Side-chain changes in an antibody against gamma-glutamylcyclotransferase

The starting design was an antibody Fv modelled with both chains resting mainly on loops of gamma-glutamylcyclotransferase from Ruficoccus. All structures and binding effects here were computed, not measured.

Target: MRVFVYGTLKPGGFYWPRYAEGKVTAHQPARTRGLLYHLPAGYPALTEGEGWARGTLLTLKDEAALAGFDELEGYRIGRPPEQNDYQRRKVECEDEHGNSLGPVWAYLMLPEKVREMGGIRIHADTWTGPPV

Starting design: VH: EVQLQQSGPELVQPGASVKISCKTSGYTPRRRFIHWVKQSHGKSLEWIGGIDLRVGYTSYKQSFKDKATLTVDKSSSTAYMELNSLTSEDSAVYYCATSKGDYWGQGTLVTVSA VL: DILLTQSPAILSVSPGERVSFSCRASQSVGGWLHWFQQRINGSPRLLIEYVNRLASGIPSRFSGSGSGTDFTLTINSVESEDIADYYCQQNKMGRWTFGSGTKLEIK

Co-folded model of the target and the binder:
Amino acid sequence: MRVFVYGTLKPGGFYWPRYAEGKVTAHQPARTRGLLYHLPAGYPALTEGEGWARGTLLTLKDEAALAGFDELEGYRIGRPPEQNDYQRRKVECEDEHGNSLGPVWAYLMLPEKVREMGGIRIHADTWTGPPV
Amino acid sequence: EVQLQQSGPELVQPGASVKISCKTSGYTPRRRFIHWVKQSHGKSLEWIGGIDLRVGYTSYKQSFKDKATLTVDKSSSTAYMELNSLTSEDSAVYYCATSKGDYWGQGTLVTVSA
Amino acid sequence: DILLTQSPAILSVSPGERVSFSCRASQSVGGWLHWFQQRINGSPRLLIEYVNRLASGIPSRFSGSGSGTDFTLTINSVESEDIADYYCQQNKMGRWTFGSGTKLEIK
Repeated sequence: MRVFVYGTLKPGGFYWPRYAEGKVTAHQPARTRGLLYHLPAGYPALTEGEGWARGTLLTLKDEAALAGFDELEGYRIGRPPEQNDYQRRKVECEDEHGNSLGPVWAYLMLPEKVREMGGIRIHADTWTGPPV
Repeated sequence: EVQLQQSGPELVQPGASVKISCKTSGYTPRRRFIHWVKQSHGKSLEWIGGIDLRVGYTSYKQSFKDKATLTVDKSSSTAYMELNSLTSEDSAVYYCATSKGDYWGQGTLVTVSA
Repeated sequence: DILLTQSPAILSVSPGERVSFSCRASQSVGGWLHWFQQRINGSPRLLIEYVNRLASGIPSRFSGSGSGTDFTLTINSVESEDIADYYCQQNKMGRWTFGSGTKLEIK
């Protein structure tokens, strides 16, 4: 199970101790296509679009670790996308040198939901907090 | 509409403990914290810590780690703060607030007297 | 811990004047800087979030600016209802710090 994370689940991120510590067997820097936003609620969102988002590719120990991420991200299998906070889907991921790491899981937000939540566009490729 | 209703004022003796409640209603975002803030008379605001209402994950200011214990009753969406080993320095108004501070409880006065 | 230093401790102005409140952080807080108002006997009220975004229901005479470590709250034309204490606050990494506050008085 491999998951690209770009926010609070990155190593050193706020939720790392609860959801990832002891459940991640490997991790490396990575990037994927998309548009990165800061939500006024205090965490980021990634939408489809022309742009880059840098983050971390995590290798998870088991399905229980992935279920924990789903719980945090407000995603449930089979629930209509508009009822989820994020939608978990496969994305193409690259290492720092542009080499393909293949399709991996990531949590994306519908553009309409980002707009409704007052999302603030991050023109940099990395989320470290609200844009300055 | 979000409302935070705190328990009433407390008059307690030194060395005792007190438990303050913060009942939330209408607070719907899945990632929601309740933060606790101390304000001594005539003084500024001091953050104590926060708790995630859904999963019980806590974060504390270092100086409060041995003073305050934050808990949550998930079924009633009520956050609690227990203050132990009270001294006169703990006399203050204590507030609860939402994740970004856009809603606050009315405050709970704690008075520690001999 | 990130320290926030507010100055001055007291601002005394006439109605209609422009006033500015200063907040300095001991290290960069990025855009994680917010402003609160507290009237006598009241709970804190969010005015400005993320440096310069007006919170819901806040009059446009309030504005915020700054970056990194130096931040400013401005009231363009002070009204009598603005008599209050004003606090800057940071919440980087989910941990809060408040400044010591600035009291606004009307002459």

H: and L: mark the antibody's heavy and light chains, each numbered sequentially, and unprefixed residues belong to the target. L:Trp32 lay against His38, Gly42, Trp127, Gly129 and Pro130, sharing that patch with L:Tyr50. H:Phe33 and H:Tyr57 met Phe14, while H:Arg30 and H:Arg31 formed salt bridges with Asp85 and Glu73, respectively.

The first variant put tyrosine in place of H:Arg54, which grazed Glu71 and Leu72, and histidine in place of L:Tyr50, which lay against His38, Pro40 and Pro130 and hydrogen-bonded to His38 and the Pro40 backbone. The pair was predicted to weaken binding greatly. No reliable pose emerged. Histidine may have been too short to keep tyrosine's bonds, though neither change was tested alone.

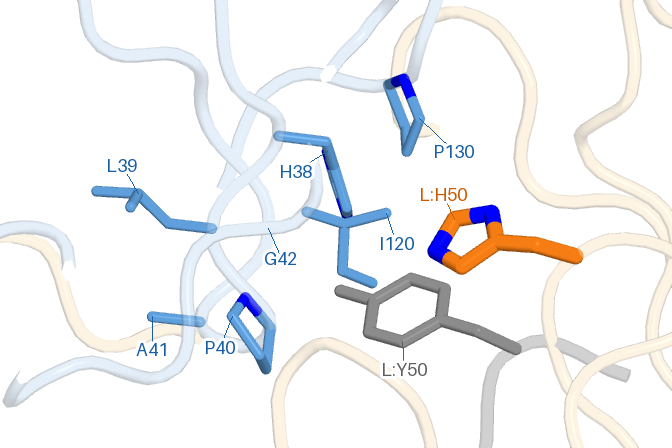
Histidine (orange) in place of L:Tyr50 (gray), with target residues including His38, Pro40 and Pro130 in blue. These views use one predicted model apiece and draw its polar contacts as dashes; a bond that most other predictions lack is treated as absent in the text.

Next came threonine in place of L:Gly31, which brushed Pro130 and Val132, and serine in place of L:Tyr50, the partner of His38 and Pro40. Predicted affinity stood far below that of the running best. The complex could not be placed with confidence. Serine kept a hydroxyl but lacked the ring that presumably positioned it.

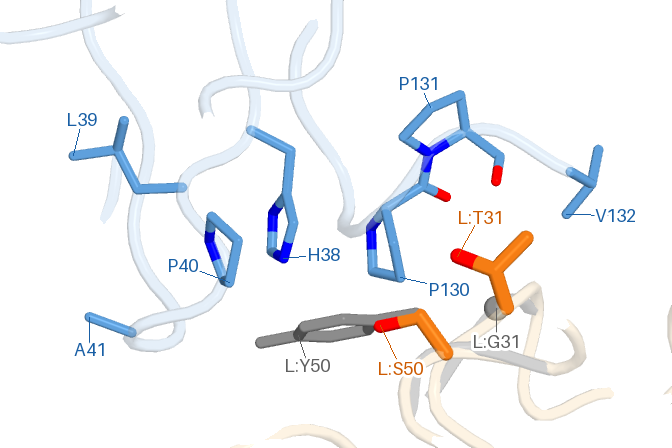
Serine in place of L:Tyr50 and threonine in place of L:Gly31, overlaid on the earlier pose near His38, Pro130 and Val132.

The third variant had leucine in place of L:Met93, which skimmed Gly12 and Phe14. The expected effect was that binding got neither stronger nor weaker, and the change was not kept. Leucine only grazed Phe14, suggesting that one marginal hydrophobic contact had replaced another.

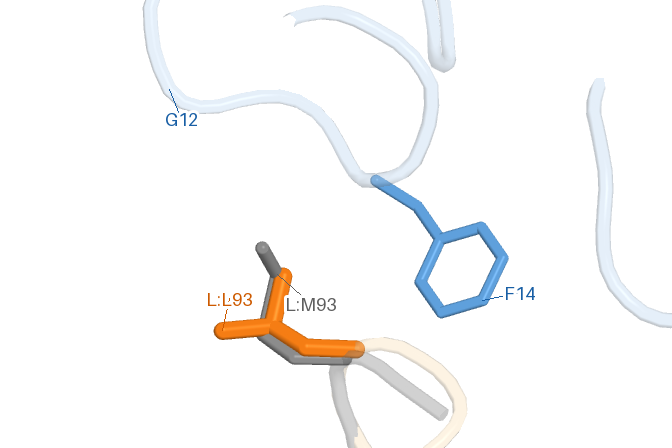
Leucine in place of L:Met93, beside Gly12 and Phe14.

Asparagine in place of H:Phe33, which rested on Phe14, was then paired with valine in place of L:Tyr50, beside His38 and Pro40. This greatly weakened modelled binding and left no dependable pose. Both chains lost an aromatic contact, and either loss could have been responsible.

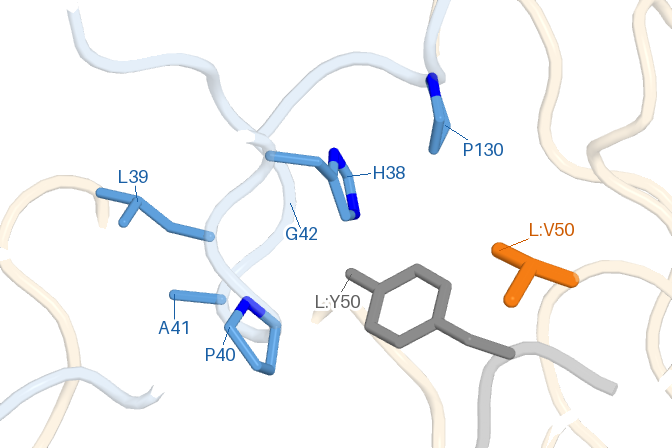
Valine in place of L:Tyr50, near His38, Pro40 and Pro130.

The fifth variant carried only serine in place of H:Phe33, the neighbour of Phe14. Computed affinity fell far below that of the running best. The pose was again uncertain, but this isolated change suggested that a small polar group could not replace hydrophobic packing against Phe14.

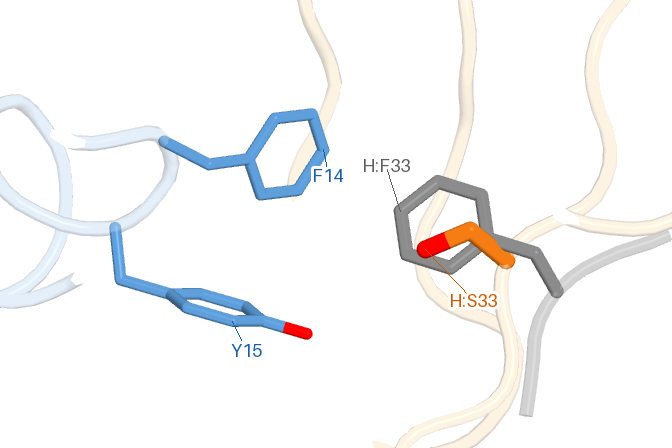
Serine in place of H:Phe33, beside Phe14 and Tyr15.

Another variant combined valine in place of H:Phe33, at Phe14, with tyrosine in place of H:Arg54, at the edge of Glu71 and Leu72. The predicted effect was that binding stayed about the same, so the starting design remained the running best. The pose shifted, with valine still against Phe14 and tyrosine just reaching Glu71. An aromatic ring at H:33 thus seemed dispensable, and the tolerance of H:Tyr54 here pointed to L:Tyr50 as the costlier loss in the first variant.

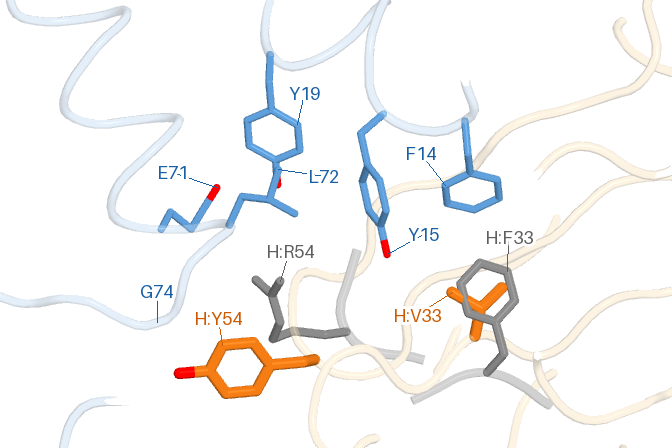
Valine in place of H:Phe33 and tyrosine in place of H:Arg54, with Phe14, Tyr15, Glu71 and Leu72.

The seventh variant set methionine in place of H:Phe33, against Phe14. It improved predicted binding and became the running best. Methionine kept the Phe14 contact, and H:Arg31 gained a hydrogen bond to Thr8. A flexible hydrophobic side chain may have let the loop settle more favorably.

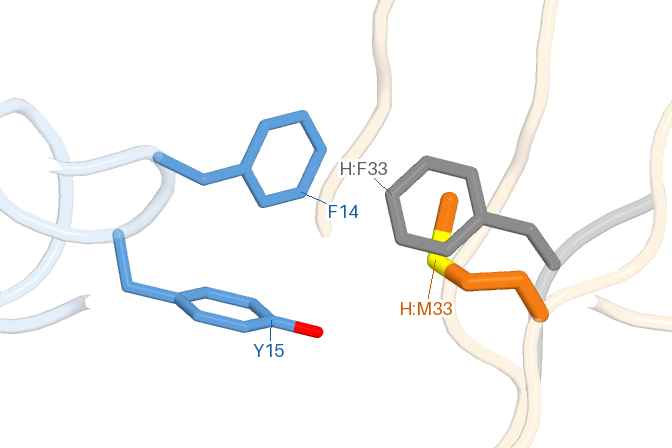
Methionine in place of H:Phe33, beside Phe14 and Tyr15.

Onto that design went leucine in place of H:Pro29, which brushed Asp85, and lysine in place of H:Arg54, which by now formed a salt bridge with Asp85 and a hydrogen bond to the Leu72 backbone. Predicted affinity stood below that of the running best. Lysine kept only the salt bridge, and leucine found no lasting contact. The cost may have come from losing arginine's branched hydrogen-bonding group, proline's rigidity, or both.

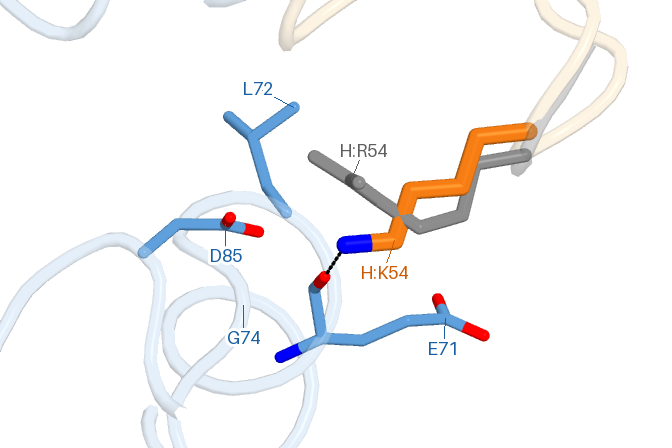
Lysine in place of H:Arg54, near Leu72 and Asp85.

The ninth variant put phenylalanine in place of H:Arg54, the link to Leu72 and Asp85, and tyrosine in place of L:Trp32, which spanned His38, Gly42 and the Trp127 loop. The expected effect was much weaker binding. No trustworthy pose was found. Phenylalanine could not form a salt bridge, and tyrosine probably covered less surface than tryptophan.

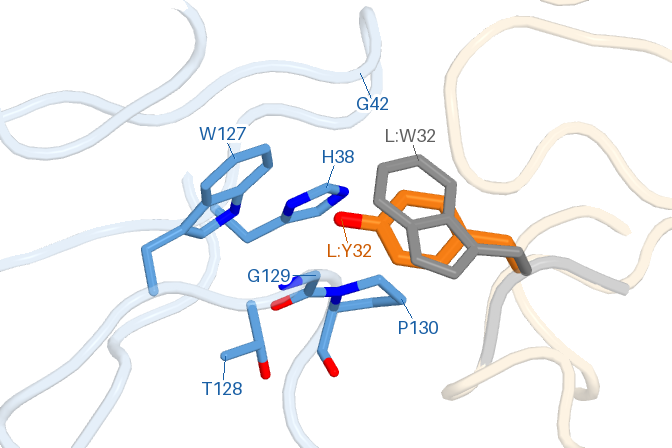
Tyrosine in place of L:Trp32, overlaid on the earlier pose near His38, Trp127 and Pro130.

Those same contacts were at stake with serine in place of both H:Arg54 and L:Trp32. The changes sharply weakened computed binding. Neither serine held a steady contact, the pose moved, and L:Tyr50 lost its bond to Pro40. Both serines were probably too short to reach the target.

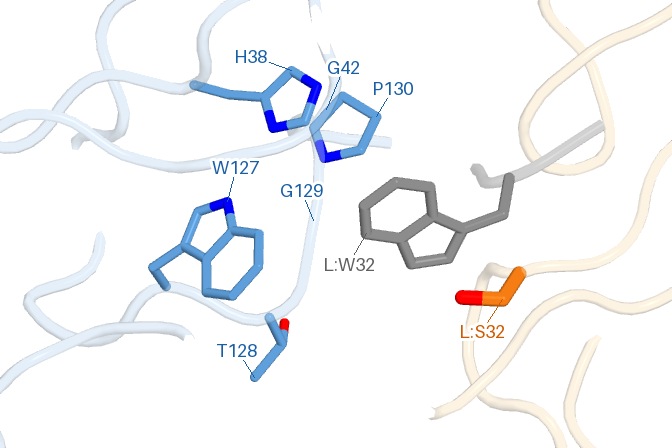
Serine in place of L:Trp32, with His38, Gly42, Trp127 and Pro130.

The eleventh variant had methionine in place of H:Leu53, which made no lasting target contact, and leucine in place of H:Lys100, which grazed Pro40. Predicted affinity stood above that of the running best, and both changes were carried forward. Methionine still had no steady partner, leucine only grazed Pro40, and H:Arg31 lost its bond to Thr8. The contacts did not explain the gain.

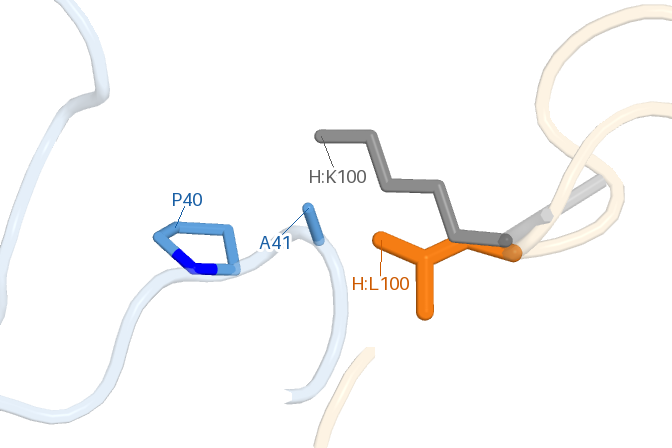
Leucine in place of H:Lys100, near Pro40 and Ala41.

Phenylalanine then went in place of both H:Met33, which lay against Phe14, and L:Gly94, which scarcely reached it. The modelled effect was stronger binding, making this the running best. H:Phe33 kept the Phe14 contact, L:Phe94 nestled against Thr8, Phe14 and Gly42, and L:Met93 closed onto Phe14. The new light-chain ring plausibly filled space left by glycine, although the two changes were not separated.

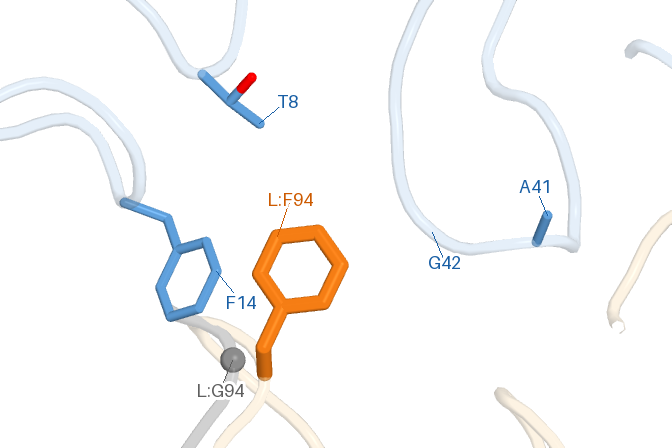
Phenylalanine in place of L:Gly94, among Thr8, Phe14, Ala41 and Gly42.

The thirteenth variant put leucine in place of H:Pro29, now resting on Met117, and tyrosine in place of L:Phe94, among Thr8, Phe14 and Gly42. Together they weakened predicted binding. Tyrosine retained those contacts and added a hydrogen bond to the Gly42 backbone, but leucine lost Met117 and H:Arg30 left Ala41. The added bond may not have repaid the cost of burying a hydroxyl or removing the proline.

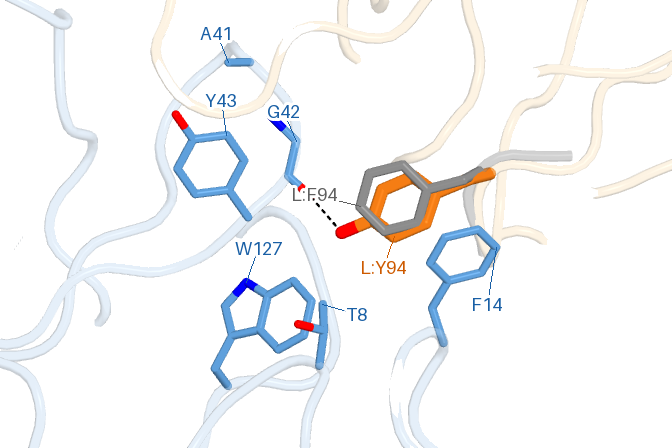
Tyrosine in place of L:Phe94, near Thr8, Phe14 and Gly42.

Next, isoleucine in place of H:Phe33, at Phe14, accompanied arginine in place of L:Tyr50, at His38, Pro40 and Pro130. Computed affinity stood far below that of the running best. Isoleucine merely brushed Tyr15, while arginine lay along Ile120 and Pro130 and bonded to the Pro131 backbone. These contacts apparently could not replace those given up at Phe14, His38 and Pro40.

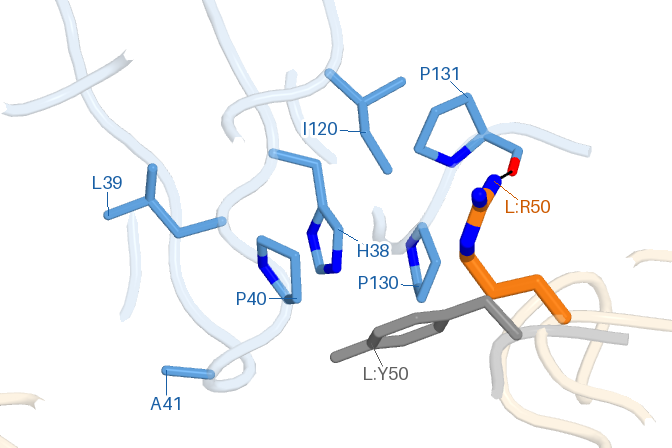
Arginine in place of L:Tyr50, with His38, Pro40, Ile120, Pro130 and Pro131.

The fifteenth variant had threonine in place of H:Arg54, which bonded to Leu72 and Asp85, and glutamate in place of L:Phe94, which touched Thr8, Phe14 and Gly42. The expected effect was that binding got much weaker. Threonine only skimmed Glu71, and glutamate kept Phe14 alone. Losing arginine's bonds and setting a charge against an aromatic ring could both have contributed.

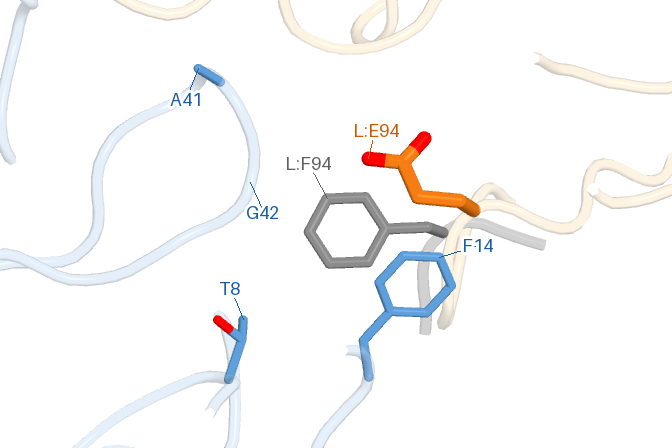
Glutamate in place of L:Phe94, near Thr8, Phe14 and Gly42.

The best design overall was the twelfth variant, predicted to bind far better than the start through a confidently modelled interface. It carried H:Met53, H:Leu100 and L:Phe94, with the original H:Phe33 restored.

Final design: VH: EVQLQQSGPELVQPGASVKISCKTSGYTPRRRFIHWVKQSHGKSLEWIGGIDMRVGYTSYKQSFKDKATLTVDKSSSTAYMELNSLTSEDSAVYYCATSLGDYWGQGTLVTVSA VL: DILLTQSPAILSVSPGERVSFSCRASQSVGGWLHWFQQRINGSPRLLIEYVNRLASGIPSRFSGSGSGTDFTLTINSVESEDIADYYCQQNKMFRWTFGSGTKLEIK

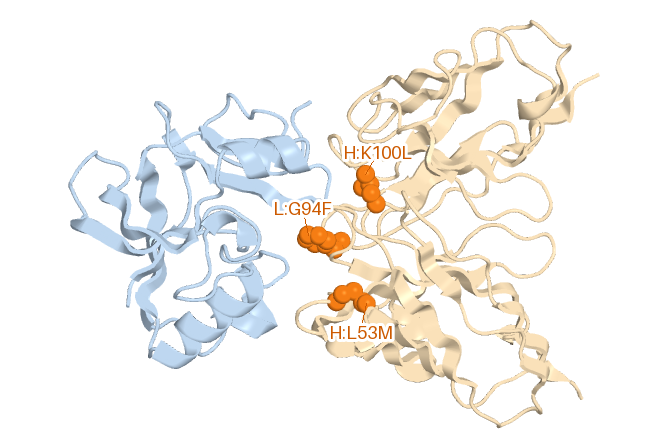
The final complex, with the target pale blue, the antibody pale orange and side chains that differ from the start as orange spheres.

The predictions favored large aromatics on the His38 and Pro130 patch: L:Trp32 for broad coverage and L:Tyr50 for packing plus hydrogen bonds. Around Phe14 they favored a hydrophobic cluster, with phenylalanine or methionine at H:33 alongside H:Tyr57, L:Met93 and L:Phe94. Arginine at H:54 linked Leu72 and Asp85, proline at H:29 met Met117, and H:Met53 and H:Leu100 helped as a pair for unclear reasons. The clearest thing to avoid was serine at H:33. Replacing L:Trp32, L:Tyr50 or H:Pro29, or adding polarity at L:94, was also disfavored, though only ever tested alongside another change.